# Nanobody mutations against a bacterial DUF433 domain-containing protein

Target, the DUF433 domain-containing protein: MTLIIVAESAPLQANEDGVILVGKTRVTLDTVVAVFHQGATAEEITYRYPSLNLADVYATIAFYLKHQSEVDAYLQKRRQQSQEIRKMNQGRFDPQGLRDRLLSRRTEQEVC

Starting nanobody, numbered sequentially rather than by an antibody scheme: EVQLVESGGGLVQAGGSLRLSCVASGIKLSLSLNAWYRQPPGNERDWVATILADLRLYADSVKGRFTVSRDNAKNTLYLQMNSLEPEDTATYYCWDNKYDIWGQGTLVTVSS

Backbone model:
């Protein structure tokens, strides 16, 4: 039996918004990387997210480790977008809270 | 100093092809995640394609018709668009994730 070696692409896809998903599931690259940094093994990640295939989790971690700066920049932008959406929703439900935050920013800018 | 400039847009008949280019200056595209977005007339900006290292991701609406690529020697991102349809009519933008910058856009009009 001859071992056949083929190139394998990372098991990453995107939804309609360009959000990177793992293994043709709804689980995000964000989630896998975050839980990995919390110290979870690939097996523990697969247990928590049973739609994931273990081989895909390992391949995703390997891709992240190989391209760490690019993926970290992607994840940082994702966090910024999430924070902006949360602030908009907070403003819709609490207009007084938004006003108070704007006043706080003026004070902090003067100190700094 | 950091700039992205798109080109290659124009008028094309349905079923035709175009190749868009995005030339970067002041950064190296090979060190970041890059993407193409499009904004159809009167609509929001939609994700089209992403390139990250050897990973290439596409929106479902363009899979099999569009190909994203990058020429590191020319510091240029490309979008090859085949089998164009009238719904592909939009202004196309390139984006660099690391610096969070956009080009000025290039208009693609697909006539029926």
């Amino acid at each position: 039996m001859t071992l056949i070696i083929v190139a394998e692409s990372a098991p990453l896809q995107a939804n309609e918004d360009g959000v990177i998903l793992v293994g043709k599931t709804r689980v995000t690259l964000d989630t896998v990387v975050a839980v990995f940094h919390q110290g979870a093994t690939a097996e523990e990640i697969t247990y928590r997210y049973p739609s994931l295939n273990l081989a895909d989790v390992y391949a995703t971690i390997a891709f992240y480790l190989k391209h760490q700066s690019e993926v970290d920049a992607y994840l940082q932008k994702r966090r910024q977008q999430s924070q902006e959406i949360r602030k908009m929703n907070q403003g819709r439900f609490d207009p007084q809270g938004l006003r108070d935050r704007l006043l706080s920013r003026r004070t902090e800018q003067e100190v700094c | 100093e950091v700039q992205l400039v798109e080109s290659g847009g124009g008028l094309v008949q349905a079923g035709g092809s175009l190749r868009l280019s995005c030339v970067a200056s002041g950064i190296k595209l090979s060190l970041s995640l890059n993407a193409w977005y499009r904004q159809p007339p009167g609509n929001e900006r939609d994700w089209v394609a992403t390139i990250l290292a050897d990973l290439r991701l596409y929106a479902d609406s363009v899979k099999g018709r569009f190909t994203v690529s990058r020429d590191n020697a020319k510091n240029t991102l490309y979008l090859q668009m085949n089998s164009l349809e009238p719904e592909d009519t939009a202004t196309y933008y390139c984006w660099d994730n690391k610096y969070d910058i956009w080009g000025q856009g290039t208009l693609v009009t697909v006539s029926s």

All structures and outcomes here were computed, and none was measured in an experiment.

## Lys31 and Gln97

The first nanobody variant had lysine in place of Leu31 in CDR1 and glutamine in place of Asn97 in CDR3. It came out far behind the starting design in the prediction. Both original residues had grazed the target's Glu70, and Asn97 also reached the target's Ala73, Tyr74 and Lys77. The variant could not be placed reliably, so neither mutation could be singled out.

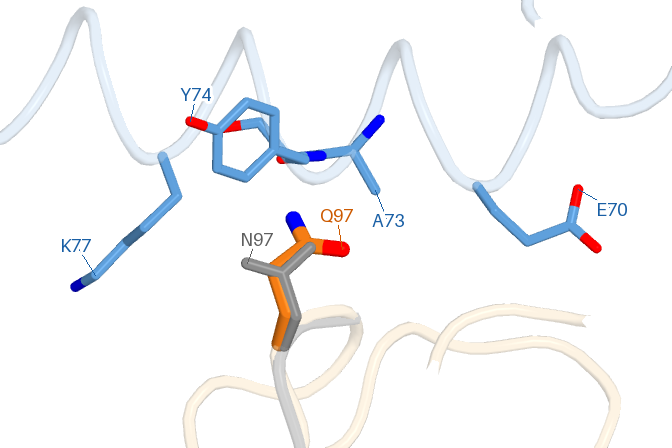
Glutamine (orange) in place of Asn97 (gray), overlaid on the earlier pose, with target Glu70, Ala73, Tyr74 and Lys77 (blue). Only one of the repeated predictions is pictured each time, with dashes for its possible hydrogen bonds; the text counts only contacts that most of the models share.

## Gly30 and Thr56

Glycine in place of Ser30 in CDR1, with threonine in place of Arg56 in CDR2, was expected to enhance affinity, and this variant became the incumbent. Position 30 still only brushed the target's Glu70, while position 56 had no lasting contact before or after.

Elsewhere, the binder's Asp60 no longer lay near the target's Glu16, and its Trp95 stopped resting against the target's Lys77. Less repulsion between the two acidic residues may have helped, but the mutations' own contacts did not explain the gain.

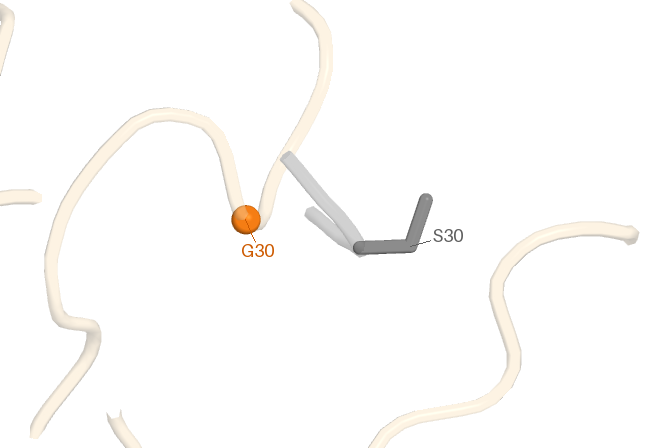
Glycine in place of Ser30, with no target residue near enough to draw.

## Ser54, Ala97 and Ile100

Serine in place of Asp54, alanine in place of Asn97 and isoleucine in place of Asp100 were together expected to reduce affinity sharply. In the incumbent, Asp54 of CDR2 lightly touched the target's Phe63, Lys66 and His67. In CDR3, Asn97 lay against the target's Lys77, which Asp100 just reached. No dependable pose emerged, though removing two negative charges near target lysines may have cost electrostatic attraction.

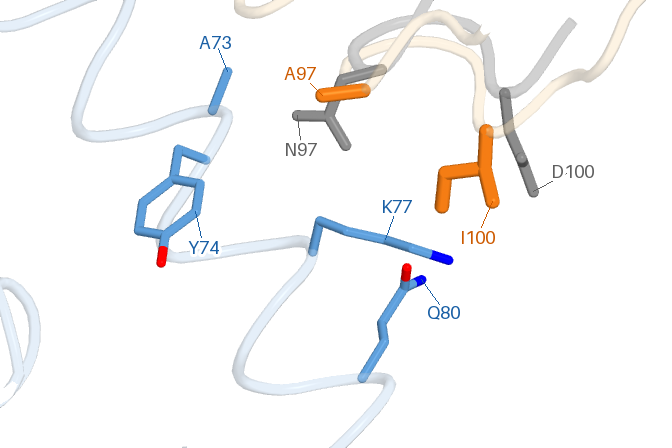
Isoleucine in place of Asp100 and alanine in place of Asn97, with target Ala73, Tyr74, Lys77 and Gln80.

## Arg32 and Thr57

With arginine in place of Ser32 and threonine in place of Leu57, the nanobody fell far behind in the prediction. Ser32 of CDR1 had hydrogen-bonded to the backbone of the target's Tyr74, and framework Leu57 had covered the target's strand residues Gln13, Ala14 and Ile20. The new placement was uncertain. Arginine may have been too bulky for the first site, or threonine too short and polar for the second.

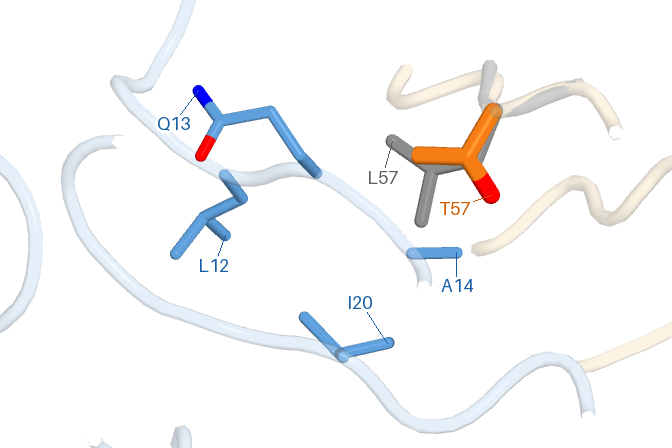
Threonine in place of Leu57, overlaid on the earlier pose, with target Leu12, Gln13, Ala14 and Ile20.

## Gln97

On its own, glutamine in place of Asn97 was expected to reduce affinity. Asparagine had packed against the target's Lys77. The longer glutamine kept that contact, reached the target's Tyr74 and hydrogen-bonded to its backbone, while the binder's Leu52 also gained contact with that tyrosine. These added contacts did not explain the loss.

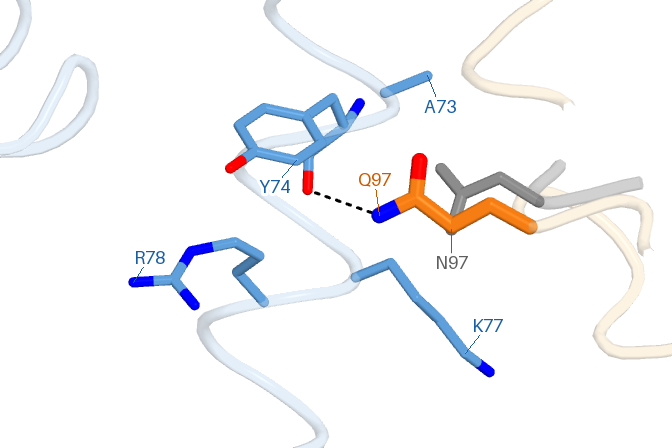
Glutamine in place of Asn97, with target Ala73, Tyr74, Lys77 and Arg78.

## Arg30, Gly52 and Val57

A variant with arginine in place of Gly30, glycine in place of Leu52 and valine in place of Leu57 trailed far behind in the prediction. It adopted a different pose. Leu52 of CDR2 had sat against the target's Phe63 and Glu70, whereas Gly52 merely grazed the target's Glu43. Val57 left the strand patch for the target's Tyr47, and Arg30 found no steady partner. Shortening both leucines probably removed nonpolar surface that supported the earlier pose.

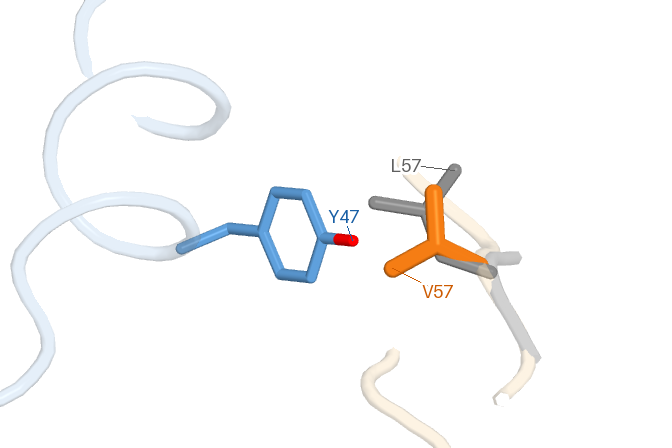
Valine in place of Leu57, with target Tyr47 and the old binder overlaid on the new pose.

## Arg32, Tyr55 and Tyr100

Arginine in place of Ser32, tyrosine in place of Leu55 and tyrosine in place of Asp100 were expected to reduce affinity greatly. Leu55 of CDR2 had nestled against the target's Leu12 and Phe63, a nonpolar patch that may not accommodate a larger ring with a polar tip. However, the hydrogen-bonding serine and a negative charge were removed too, and without a reliable pose the cause remained unclear.

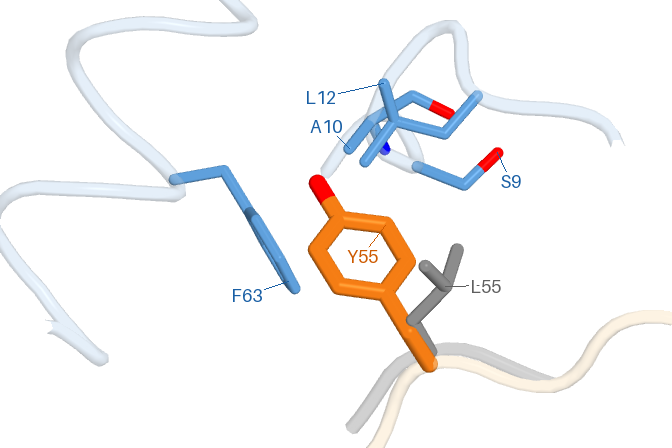
Tyrosine in place of Leu55, overlaid on the earlier pose, with target Ser9, Ala10, Leu12 and Phe63.

## Tyr53 and Gln95

Pairing tyrosine in place of Ala53 with glutamine in place of Trp95 put the design far behind in the prediction. Ala53 of CDR2 had fitted against the target's His67, while Trp95 of CDR3 had no consistent target contact. The variant had no trustworthy placement. Tyrosine might have crowded the histidine, or losing tryptophan might have unsettled the nanobody's own loop.

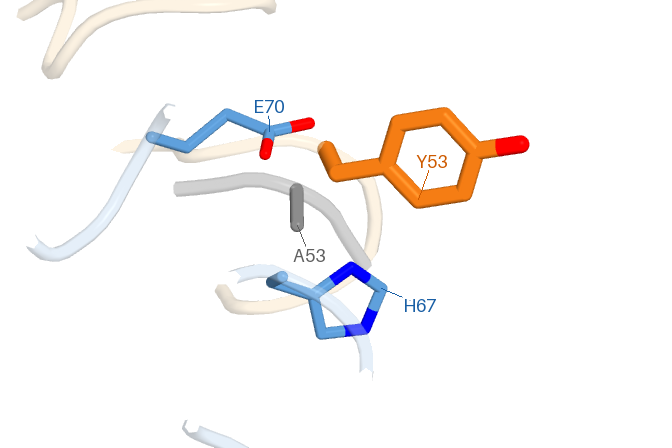
Tyrosine in place of Ala53, overlaid on the earlier pose, with target His67 and Glu70.

## Phe31, Asp32 and Thr55

This variant carried phenylalanine in place of Leu31, aspartate in place of Ser32 and threonine in place of Leu55. The combination was expected to reduce affinity severely, and its pose was unresolved. Leu31 had skimmed the target's Ser69, Glu70 and Ala73. Extra bulk and negative charge beside that helix could have disrupted the hydrogen bond made by Ser32, while threonine offered less surface to the nonpolar patch.

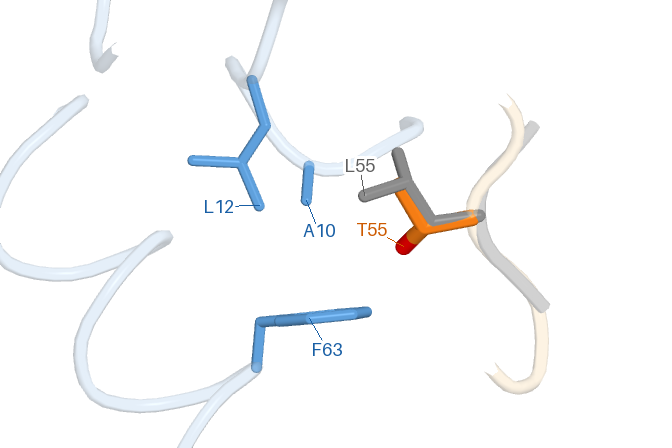
Threonine in place of Leu55, overlaid on the earlier pose, with target Ala10, Leu12 and Phe63.

## Phe32 and Met55

Phenylalanine in place of Ser32 plus methionine in place of Leu55 came out far behind in the prediction. The nanobody docked differently, with Phe32 against the target's Gln13 and Met55 against the target's Tyr74 and Lys77. Both positions had left their former partners, and the new packing apparently did not compensate.

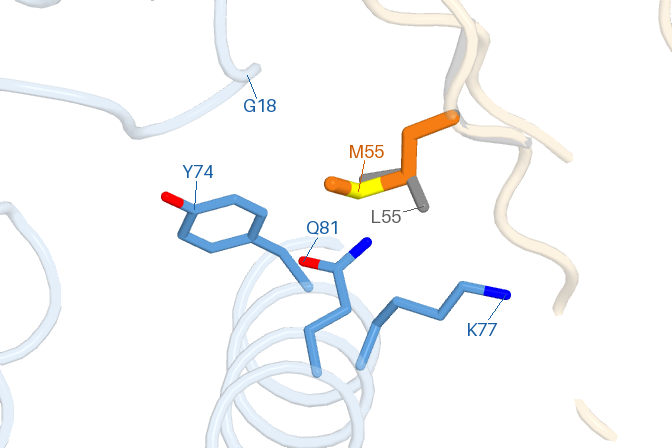
Methionine in place of Leu55, with target Gly18, Tyr74, Lys77 and Gln81 and the old binder overlaid on the new pose.

## Thr54 and Phe55

Two neighboring mutations, threonine in place of Asp54 and phenylalanine in place of Leu55, were expected to reduce affinity by a wide margin. No convincing pose was found. Phenylalanine kept position 55 hydrophobic, so its shape may have fitted poorly, or losing the negative charge near the target's Lys66 may have mattered.

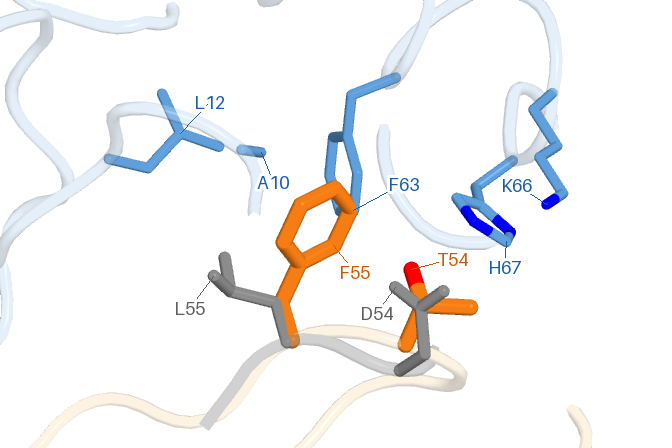
Phenylalanine in place of Leu55 and threonine in place of Asp54, overlaid on the earlier pose, with target Leu12, Phe63, Lys66 and His67.

## Asp52

Aspartate in place of Leu52 was enough to leave the nanobody far behind in the prediction. Leucine had packed against the target's Phe63 and Glu70, and the variant had no dependable placement. Aspartate probably covered the aromatic ring poorly and was repelled by the glutamate.

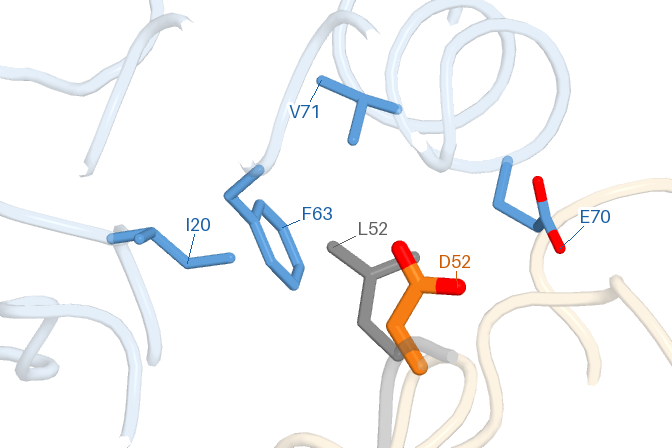
Aspartate in place of Leu52, overlaid on the earlier pose, with target Ile20, Phe63, Glu70 and Val71.

## Glu52

Glutamate in place of Leu52 was likewise expected to reduce affinity greatly, and its pose was also uncertain. The longer acid did not rescue the design, suggesting that the trouble lay in putting negative charge on a largely nonpolar site beside the target's Glu70.

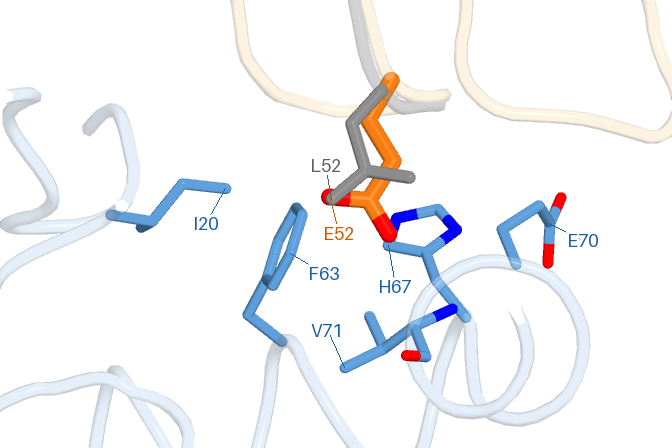
Glutamate in place of Leu52, overlaid on the earlier pose, with target Ile20, Phe63, His67, Glu70 and Val71.

## Thr55

Tried alone, threonine in place of Leu55 came out behind in the prediction. It retained contact with the target's Phe63 but lost the target's Leu12. The shorter, more polar side chain seemed unable to span both hydrophobic partners.

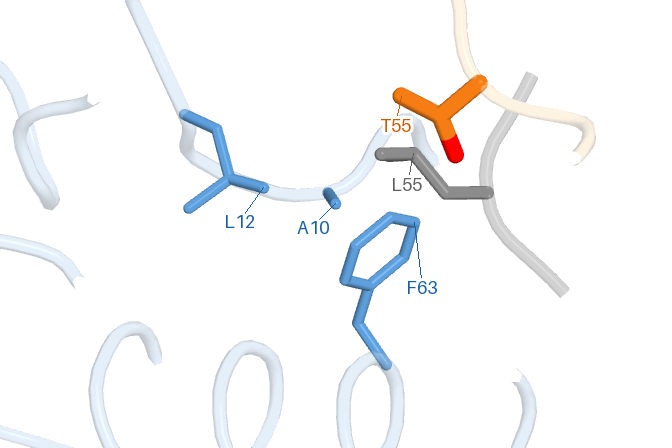
Threonine in place of Leu55, with target Ala10, Leu12 and Phe63.

## Gly31, Gln97 and Asn99

Glycine in place of Leu31, glutamine in place of Asn97 and asparagine in place of Tyr99 came out ahead in the prediction, and all three entered the incumbent. The pose shifted, although Gly31 skimmed the same helix residues as leucine had, and position 99 still lacked a steady partner.

Gln97 again packed against the target's Tyr74 and Lys77 and hydrogen-bonded to the tyrosine's backbone, and the binder's Leu52 again reached that tyrosine. These contacts had accompanied a loss when glutamine was tried alone, so the gain presumably depended on Gly31, Asn99 or both, perhaps through changes in loop shape.

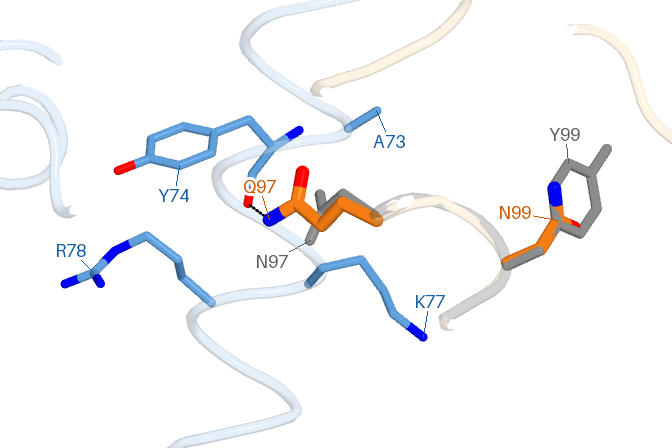
Glutamine in place of Asn97 and asparagine in place of Tyr99, with target Ala73, Tyr74, Lys77 and Arg78 and the old binder overlaid on the new pose.

## Leu98

Leucine in place of Lys98 in CDR3 was expected to enhance affinity and was kept. Lysine had only grazed the target's Lys77, whereas Leu98 hydrogen-bonded to it through its own backbone. Removing a positive charge may have let the loop approach the target lysine more closely.

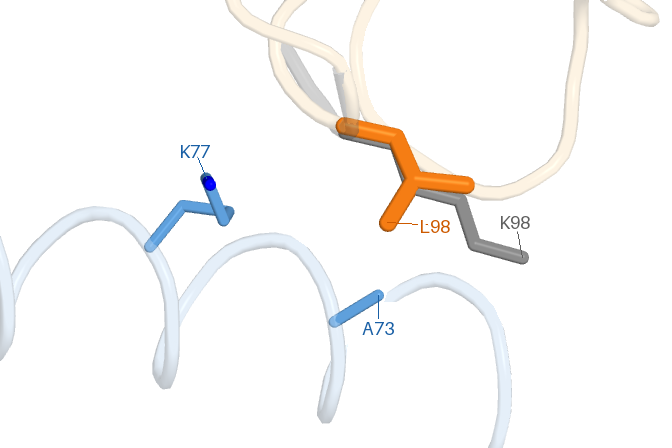
Leucine in place of Lys98, with target Ala73 and Lys77.

## The design with Gly30, Gly31, Thr56, Gln97, Leu98 and Asn99

The best design carried these six mutations. It came out far ahead of the starting nanobody in the prediction, with a confidently modelled interface.

Final sequence: EVQLVESGGGLVQAGGSLRLSCVASGIKLGGSLNAWYRQPPGNERDWVATILADLTLYADSVKGRFTVSRDNAKNTLYLQMNSLEPEDTATYYCWDQLNDIWGQGTLVTVSS

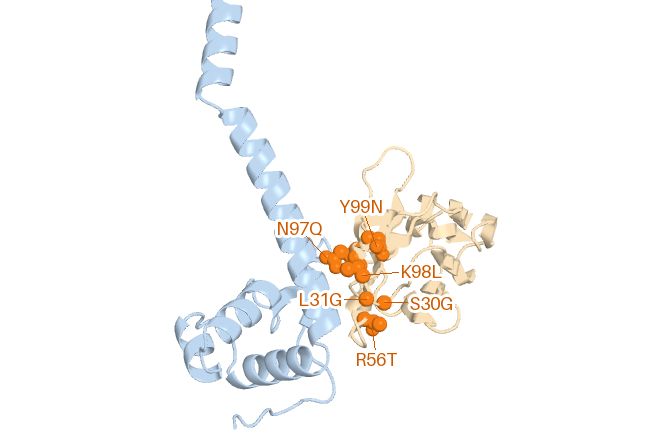
The whole final complex, with the target in pale blue, the binder in pale orange and side chains differing from the start as orange spheres.

## What the predictions favored

The predictions favored keeping leucine at binder positions 52 and 55, the only interface leucines mutated singly. In the final model, Leu52 lay against the target's Glu70 and Tyr74, and Leu55 bridged the target's Leu12 and Phe63. Leu57, changed only in combinations, covered the target's Gln13, Ala14 and Ile20. Two untested binder residues added packing: Leu33 on the target's Tyr74, and Trp47 on the target's Ala14, Asp17 and Gly18.

Small or polar residues surrounded this core. The binder's Ser32 and Gln97 hydrogen-bonded to the backbone of the target's Tyr74, although glutamine was favored only alongside Gly31 and Asn99. Its Ala53 and Asp54 met the target's His67, with the aspartate also forming a salt bridge to the target's Lys66. Uncharged Leu98 was preferred beside the target's Lys77.

The clearest things to avoid, for predicted affinity, were acids at binder position 52 and threonine at 55. Variants with bulky or charged residues at 32, aromatic rings at 53 or 55, shorter side chains at 57 or no aspartate at 54 also fell far behind, though none of those mutations was isolated.